# Reshaping a minibinder for a prolyl 4-hydroxylase domain protein

The target is a protein from Enterobacterales that contains a prolyl 4-hydroxylase alpha subunit domain.

Target sequence: MPMEIGKSMFTPFNEAVFERIEVRHSPFRHLFSENILNHEFLLRLQAVIAAISDEHFGKHASGYRFAHYPDEDFIRFVYSQPFLQVIGRLFGRPVRPSKQFFLPQVYIFPENYRGLPPHTDASDKRDLAMIFYIAQGWDERCGGELRVLNSDKSPYQVFSPVYNSMSCMELFEKSWHEVLPVKSSWIRKTLIIDFDYL

Starting minibinder, 80 residues: MVKFTEEEKKKIREFVKKELGKTDKNVKIKGESSKNGLYLAATFNPDDEDDEDSEIIQAFGRLTRDEDGKVKEIEIIAAN

Computed backbone of the complex, before any changes:
């Protein structure tokens, strides 16, 4: 399916990669994909983030910082009906932009961040979290991986936060996952878009 | 970065109320972006003093100024 949505000229996704995405159903609905954003958008993304003034960054009690991603064209694209329909087909239910977590957000972990212990995000009033990994220079020494867990919290699979990769998870009472400790001066950085099922 | 004036905020609130068909609700500006003219607004019930209990429809949009710095256009980019 073409990724041409709204204005015909704005295409943040690598269309060929996005068309081949498949959702895993065990231990819960999730997906992971690499090389998901096109190169031109990656350059734009980094420039937009670098221009966010410090006053727009909040600080979470868990120690990381966050801000809205203020890119009008990207917001129009990911909240367009054609894009929402694509996401809805992937997860089998129609979606809308999240009410609780409206607009894309950037999250930035400090150096040597301890990670996020096992959690589900079930209390967050969002049904899907789409997470883009946008920090360059990851290797196995960095840590900071997403670990998906079985319902009994045993390990299912680890997903490496390689630059220009993406995960998307359905969130509910048993969507157990964690972020492993960052073991270096590498700065874990993500862009997150949230959706609600209709 | 220059913040919206109180007059501009009033125009945003009036525009959002009208465009969302919520003329009986109040509108709050929740945020302004350093990208010139971007706003985040939410609607809520005027009788609720606790915003968490208010009905919320959010709108992300843009206010464009003319060469003289006067409001030229207000737009809603996305709402939910």
């Amino acid at each position: 399916m073409p990724m041409e949505i709204g204005k015909s000229m704005f295409t943040p996704f690598n269309e060929a990669v996005f068309e081949r995405i498949e959702v895993r159903h065990s231990p819960f609905r999730h997906l992971f994909s690499e090389n998901i954003l096109n190169h031109e958008f990656l350059l734009r993304l980094q420039a937009v983030i670098a221009a966010i003034s410090d006053e727009h960054f909040g600080k979470h009690a868990s120690g990381y910082r966050f801000a809205h991603y203020p890119d009008e064209d990207f917001i129009r694209f990911v909240y367009s009906q054609p894009f929402l329909q694509v996401i809805g087909r992937l997860f089998g239910r129609p979606v809308r932009p999240s009410k609780q977590f409206f607009l894309p957000q950037v999250y930035i972990f400090p150096e040597n961040y301890r990670g996020l212990p096992p959690h589900t995000d079930a209390s967050d009033k969002r049904d899907l979290a789409m997470i883009f990994y946008i920090a360059q220079g990851w290797d196995e020494r960095c840590g900071g991986e997403l670990r998906v867990l079985n319902s009994d919290k045993s390990p299912y699979q680890v997903f490496s936060p390689v630059y220009n990769s993406m995960s998307c998870m359905e969130l509910f009472e048993k969507s157990w996952h964690e972020v492993l400790p960052v073991k270096s001066s590498w700065i874990r950085k993500t862009l997150i878009i949230d959706f609600d099922y209709l | 970065m220059v913040k919206f004036t109180e007059e501009e905020k009033k125009k945003i609130r009036e525009f959002v109320k009208k465009e969302l068909g919520k003329t009986d609700k109040n509108v709050k500006i929740k945020g302004e972006s350093s990208k010139n003219g971007l706003y985040l607004a939410a609607t809520f019930n005027p009788d609720d003093e606790d915003d968490e209990d208010s009905e919320i429809i959010q709108a992300f949009g843009r206010l464009t100024r003319d060469e003289d710095g006067k409001v030229k256009e207000i737009e809603i980019i996305a709402a939910n």

The target's site combines a helical stretch bearing E72, I75, R76 and Y79 with a loop bearing K99, F102 and L103. It offers both charged and hydrophobic side chains, which the binder meets mainly with its strands. None of these binders has been made or assayed, so every structure and binding effect is a computed prediction.

## N36T + A79S

Binder N36 has no stable target contact, and A79 only grazes target F102. What happens when both gain a hydroxyl group?

Prediction: The modelled interface improves, making this the running best. T36 stays uninvolved and S79 grazes target P97 and F102. The backbones of binder E55 and N80 gain hydrogen bonds to target K99 and R96, respectively, which may explain the benefit.

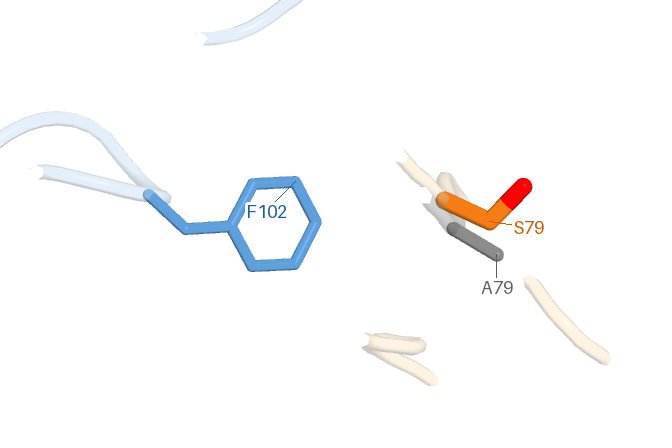
A79S beside target F102, with the old side chain gray, the new one orange and the target blue. In every panel, a dashed line is a polar contact in that particular model; only those that persist from model to model count as bonds in the text.

## I77Q + A78M

Binder I77 rests against target E72 and R76, and A78 against target Y79. How do polar glutamine and longer methionine fare here?

Prediction: The modelled interface deteriorates sharply, and no reliable binding arrangement emerges. Lost hydrophobic packing at 77 or crowding at 78 could be responsible.

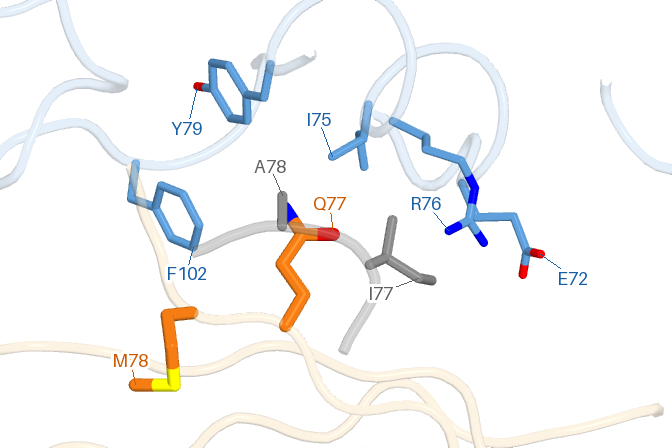
I77Q + A78M overlaid on the earlier pose, with target E72, I75, R76, Y79 and F102.

## L40Y + F60L + S79K

Binder L40 and F60 both meet target F102 and L103, with F60 also reaching target I75. Binder S79 brushes target P97 and F102. What comes of changing all three?

Prediction: This is a poorer predicted binder. The pose shifts, leaving L60 against target Y79 and F102, Y40 skimming F102, and K79 without a steady partner. Binder K30 and E32 gain contacts, but these apparently cannot offset losing the contacts of binder Q58 and the salt bridge from binder E75 to target R76.

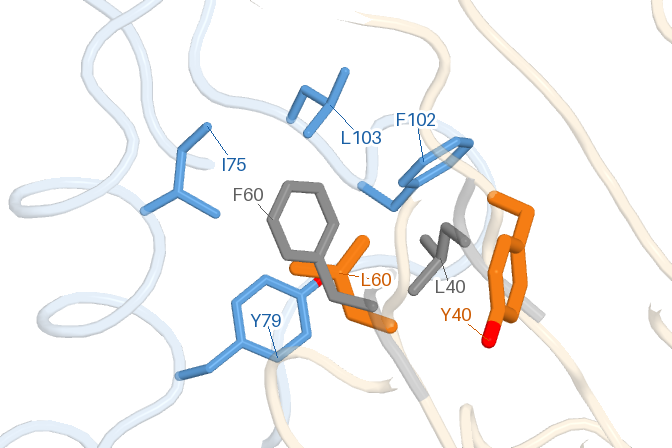
F60L and L40Y near target I75, Y79, F102 and L103, with the old binder overlaid on the new pose.

## E52P + A78I + S79E

Binder E52 has no lasting contact, A78 meets target Y79, and S79 grazes target P97 and F102. What do proline, isoleucine and glutamate bring?

Prediction: Predicted affinity falls. I78 reaches target I75, Y79 and F102, while P52 and E79 make little or no contact. The extra packing may be outweighed by polar losses: binder E75's salt bridge and N80's hydrogen bonds to target R96 and S98.

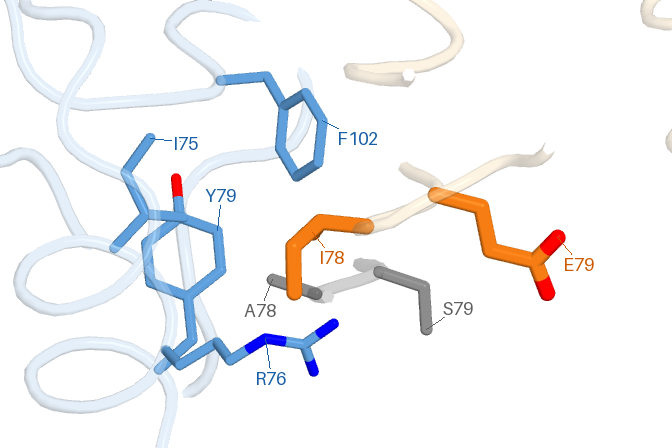
A78I and S79E with target I75, R76, Y79 and F102.

## D53S + R62Y

Binder D53 lightly touches target K99, while R62 lies against target E72 and forms a salt bridge with it. What if both binder charges go?

Prediction: The pair is predicted to be very harmful, leaving the binder's placement uncertain. Tyrosine cannot replace arginine's charge pairing, a plausible cause.

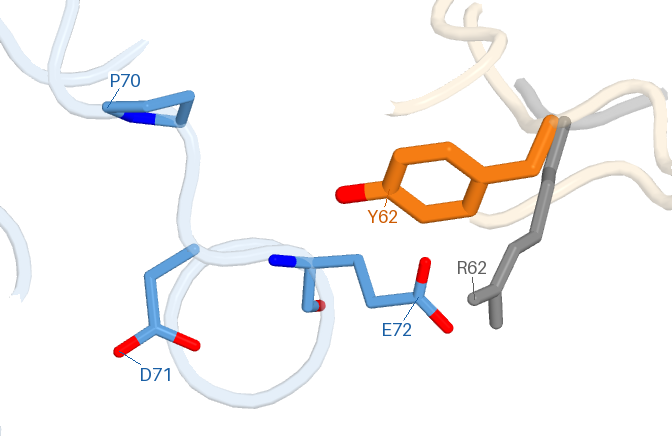
R62Y overlaid on the earlier pose, with target P70, D71 and E72.

## M1V + L38N + D53N

Binder M1 has no steady partner, L38 brushes target P70 and E72, and D53 brushes target K99. How does the design respond to changing them?

Prediction: Predicted affinity falls steeply, with no dependable pose. Such light contacts do not explain this, though asparagine might destabilize the strand at 38.

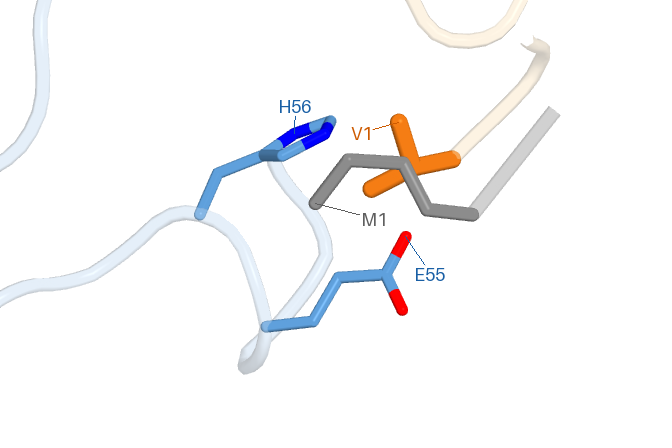
M1V overlaid on the earlier pose, with target E55 and H56.

## K25F + K30L + L40Y

Binder K25 and K30 make no lasting target contact, while L40 sits against target F102 and L103. What follows from two hydrophobic replacements and a tyrosine?

Prediction: Predicted affinity rises, and all three changes enter the running best. The binder shifts so that L30 and I57 meet target H68, while binder Y39 covers target P70 and hydrogen-bonds to E72. F25 and Y40 have no steady partners, and binder E55 and Q58 lose their bonds to target K99. The new contacts probably outweigh those losses, but no single change can take the credit.

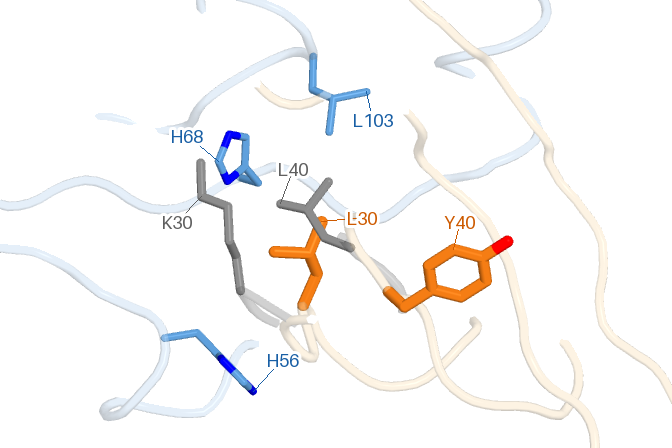
K30L and L40Y near target H56, H68 and L103, with the old binder overlaid on the new pose.

## L30Q + Y39F

Binder L30 leans on target H68, while Y39 lies against target P70 and E72, hydrogen-bonding to the latter's backbone and side chain. What if one position gains polarity and the other loses it?

Prediction: The result is a far poorer predicted binder that cannot be reliably placed. Phenylalanine lacks the hydrogen-bonding hydroxyl, and glutamine may suit the histidine ring less well.

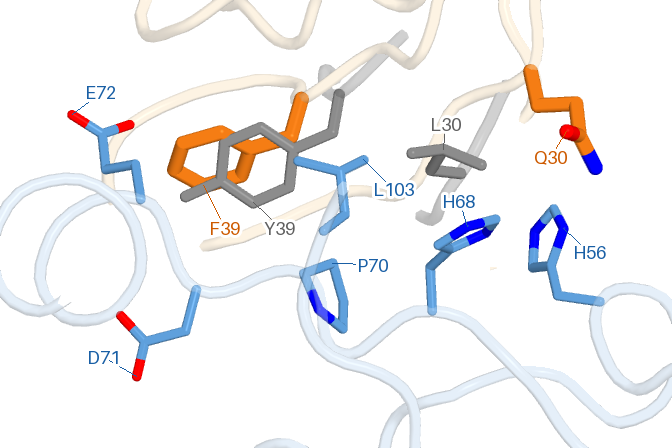
L30Q + Y39F overlaid on the earlier pose, with target residues including H68, P70 and E72.

## K35R + A78K

Binder K35 forms salt bridges with target E72 and D73, and A78 now touches target F102. How do larger, positive side chains fit?

Prediction: The modelled interface deteriorates badly. R35 keeps both bridges and K78 reaches target Y79, P97 and F102, but binder E75 comes close to the like-charged target E72. That repulsion, or lysine's charge in a largely nonpolar patch, may be the cost.

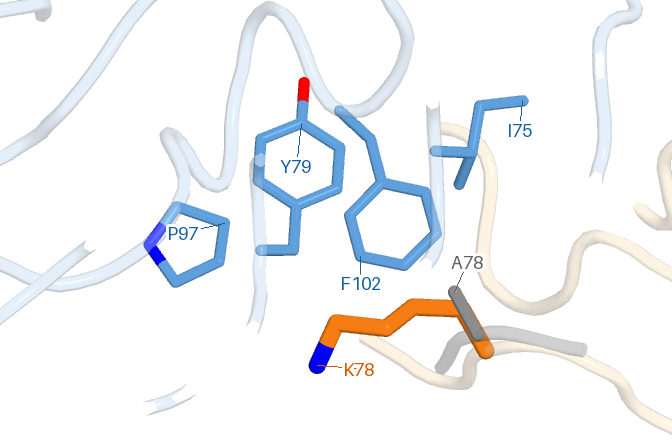
A78K with target I75, Y79, P97 and F102.

## K22L + L30I

Binder K22 has no stable target contact, and L30 rests on target H68. What does removing a charge and moving a side-chain branch do?

Prediction: The pair is predicted to be helpful and joins the running best. L22 stays out of the interface, while I30 lightly touches target H56, H68, P70 and L103. These contacts do not clearly explain the gain.

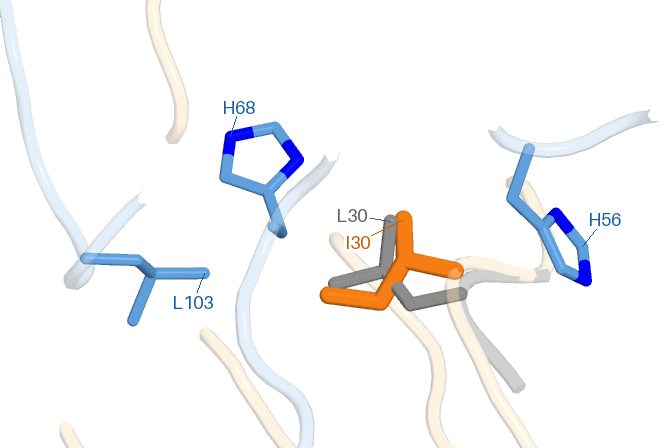
L30I with target H56, H68 and L103.

## I30Y + Y39L

Binder I30 skims the patch around target H68, while Y39 engages target P70 and E72. What if the tyrosine sits at 30 instead, with leucine at 39?

Prediction: Predicted affinity falls substantially. Y30 meets target H68, but L39 keeps only the P70 contact, and binder I29 loses its packing against target H56. The missing hydrogen bonds to target E72 probably contribute.

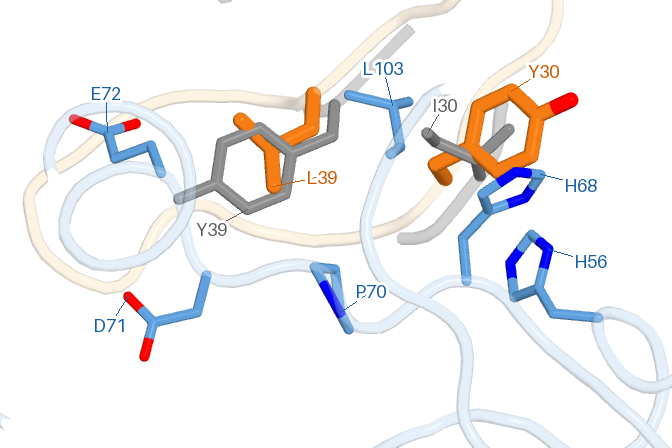
I30Y + Y39L with target residues including H56, H68, P70 and E72.

## I30L + F44V

Binder I30 grazes target H68 and its surroundings, and F44 has no steady target partner. What happens with leucine back at 30 and valine at 44?

Prediction: The changes are predicted to be harmless but bring no clear gain, so the running best stands. L30 settles against target H68 again and V44 remains uninvolved, suggesting that position 30 accepts either isomer.

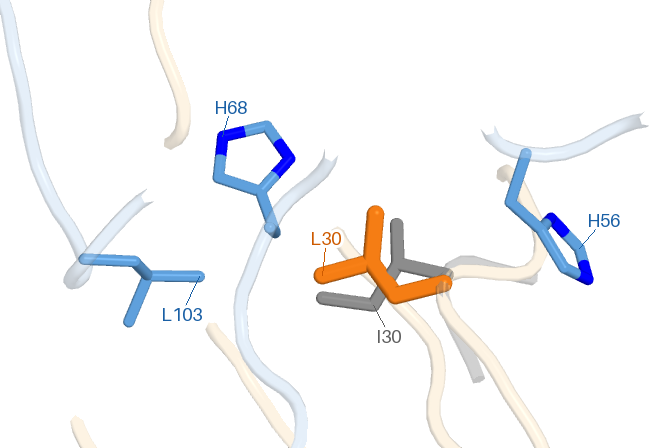
I30L with target H56, H68 and L103.

## F60Y + R62Y

Binder F60 nestles against target E72, I75 and L103, while R62 pairs with E72's charge. How do two tyrosines compare?

Prediction: This is a much poorer predicted binder. Y60 retains target I75 and L103, but Y62 only grazes E72, and binder E75 loses its bridge to target R76. Binder K35 gains a bridge to target D73, apparently too little compensation.

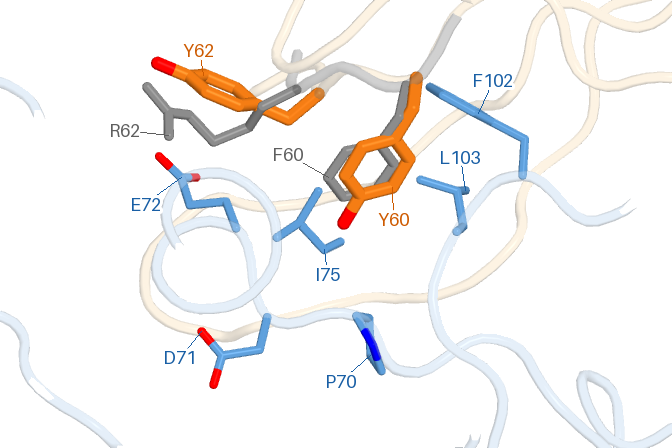
F60Y + R62Y with target residues including E72, I75 and L103.

## Y39F + E75Q

Binder Y39 hydrogen-bonds to target E72, and binder E75 forms a salt bridge with target R76. What if their shapes stay similar while their chemistry changes?

Prediction: The modelled interface deteriorates. F39 still lies against target P70 and E72 but forms no hydrogen bonds, and Q75 merely brushes R76. Shape alone seems insufficient at one or both positions.

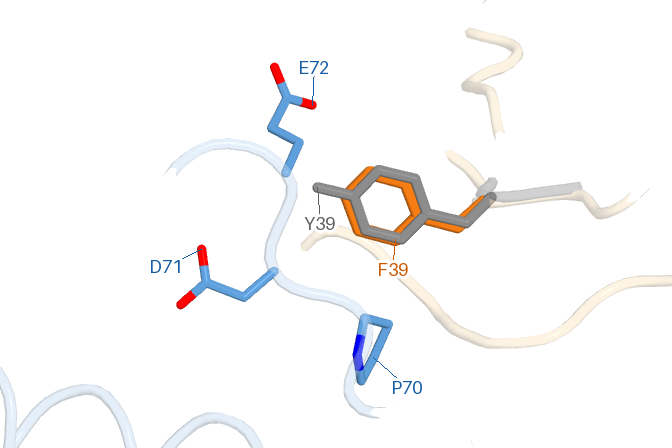
Y39F with target P70, D71 and E72.

## V2I + T43V

Binder V2 just reaches target E55, and T43 has no lasting contact. What does a little more hydrophobicity do?

Prediction: It is predicted to be very harmful, with no trustworthy pose. The original contacts offer no explanation.

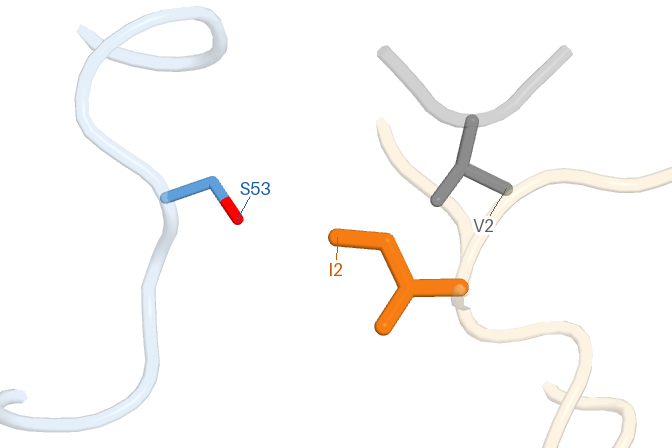
V2I overlaid on the earlier pose, with target S53.

## M1K + E52W

Binder M1 now rests against target E55, while E52 skims target G58 and F66. How do a positive charge and a large ring fare?

Prediction: Predicted affinity is essentially unchanged, and the running best stays. K1 keeps the packing against target E55 without forming a salt bridge, and W52 finds no steady partner.

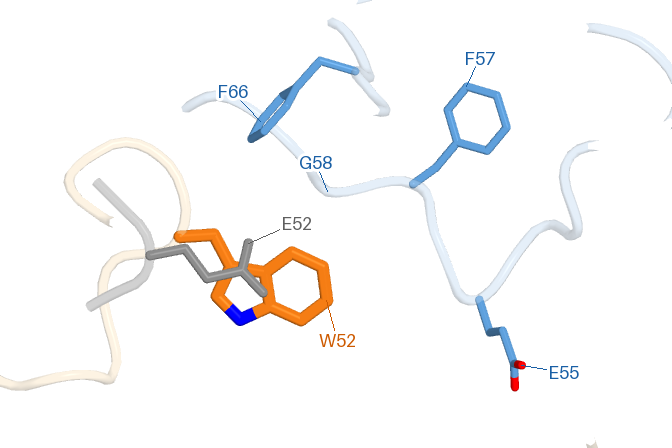
E52W with target E55, F57, G58 and F66.

## I30L + I77E

Binder I30 lightly touches the patch around target H68, and I77 lies against target E72 and R76. What comes of leucine and glutamate here?

Prediction: Predicted affinity falls sharply, and the binder has no convincing placement. Since I30L is tolerated alongside F44V, suspicion falls on I77E, which could lose hydrophobic packing and repel target E72.

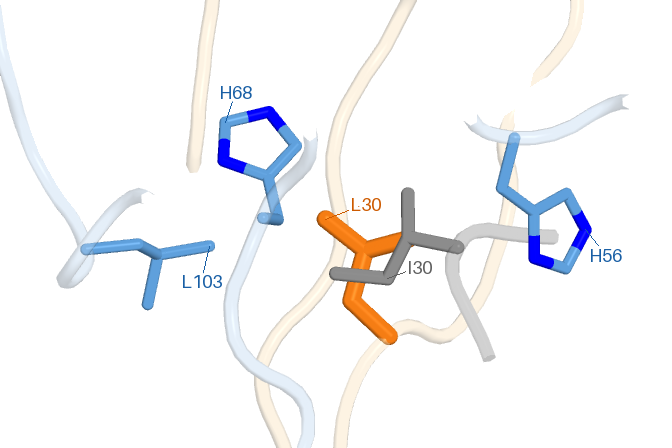
I30L beside target H56, H68 and L103.

## The overall best: K22L + K25F + K30I + N36T + L40Y + A79S

The best design accumulates N36T + A79S, then K25F + K30L + L40Y, then K22L + L30I. It is a far better predicted binder than the start, with a confidently modelled interface.

Final sequence: MVKFTEEEKKKIREFVKKELGLTDFNVKIIGESSKTGLYYAATFNPDDEDDEDSEIIQAFGRLTRDEDGKVKEIEIIASN

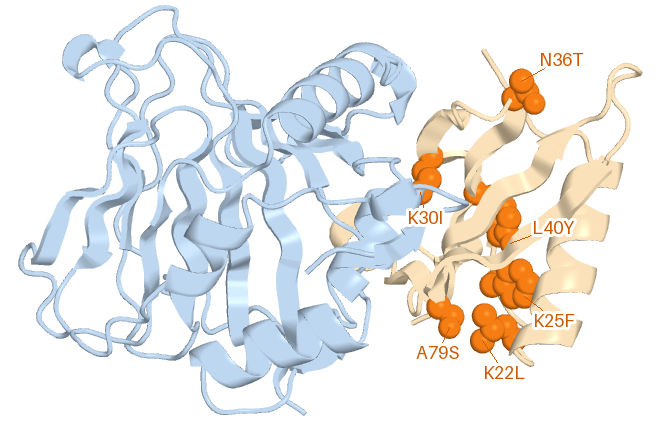
The final complex, with the target pale blue, the binder pale orange and side chains that differ from the start as orange spheres.

## What this target wants from a binder

The predictions favor polar partners for the target's helical charges. Target E72 takes hydrogen bonds from a tyrosine at binder position 39 and a salt bridge from an arginine at 62, while target R76 pairs with a glutamate at 75.

Around these, the predictions favor hydrophobic packing. Binder F60 covers target E72, I75 and L103, binder I77 meets target E72 and R76, and binder I57 spans target H68, F102 and L103. Binder I29 and M1 reach target H56 and E55, respectively, and position 30 suits isoleucine or leucine. A small alanine at 78 fits against target F102, while asparagine at 80 hydrogen-bonds to target R96 and the backbone of K99.

The predictions argue against removing the binder's hydroxyl at 39 or its charges at 62 and 75, making 77 polar, or enlarging 78. Each of these lessons is inferred from combined changes. More broadly, added packing often fails to improve the modelled interface when salt bridges or hydrogen bonds disappear with it.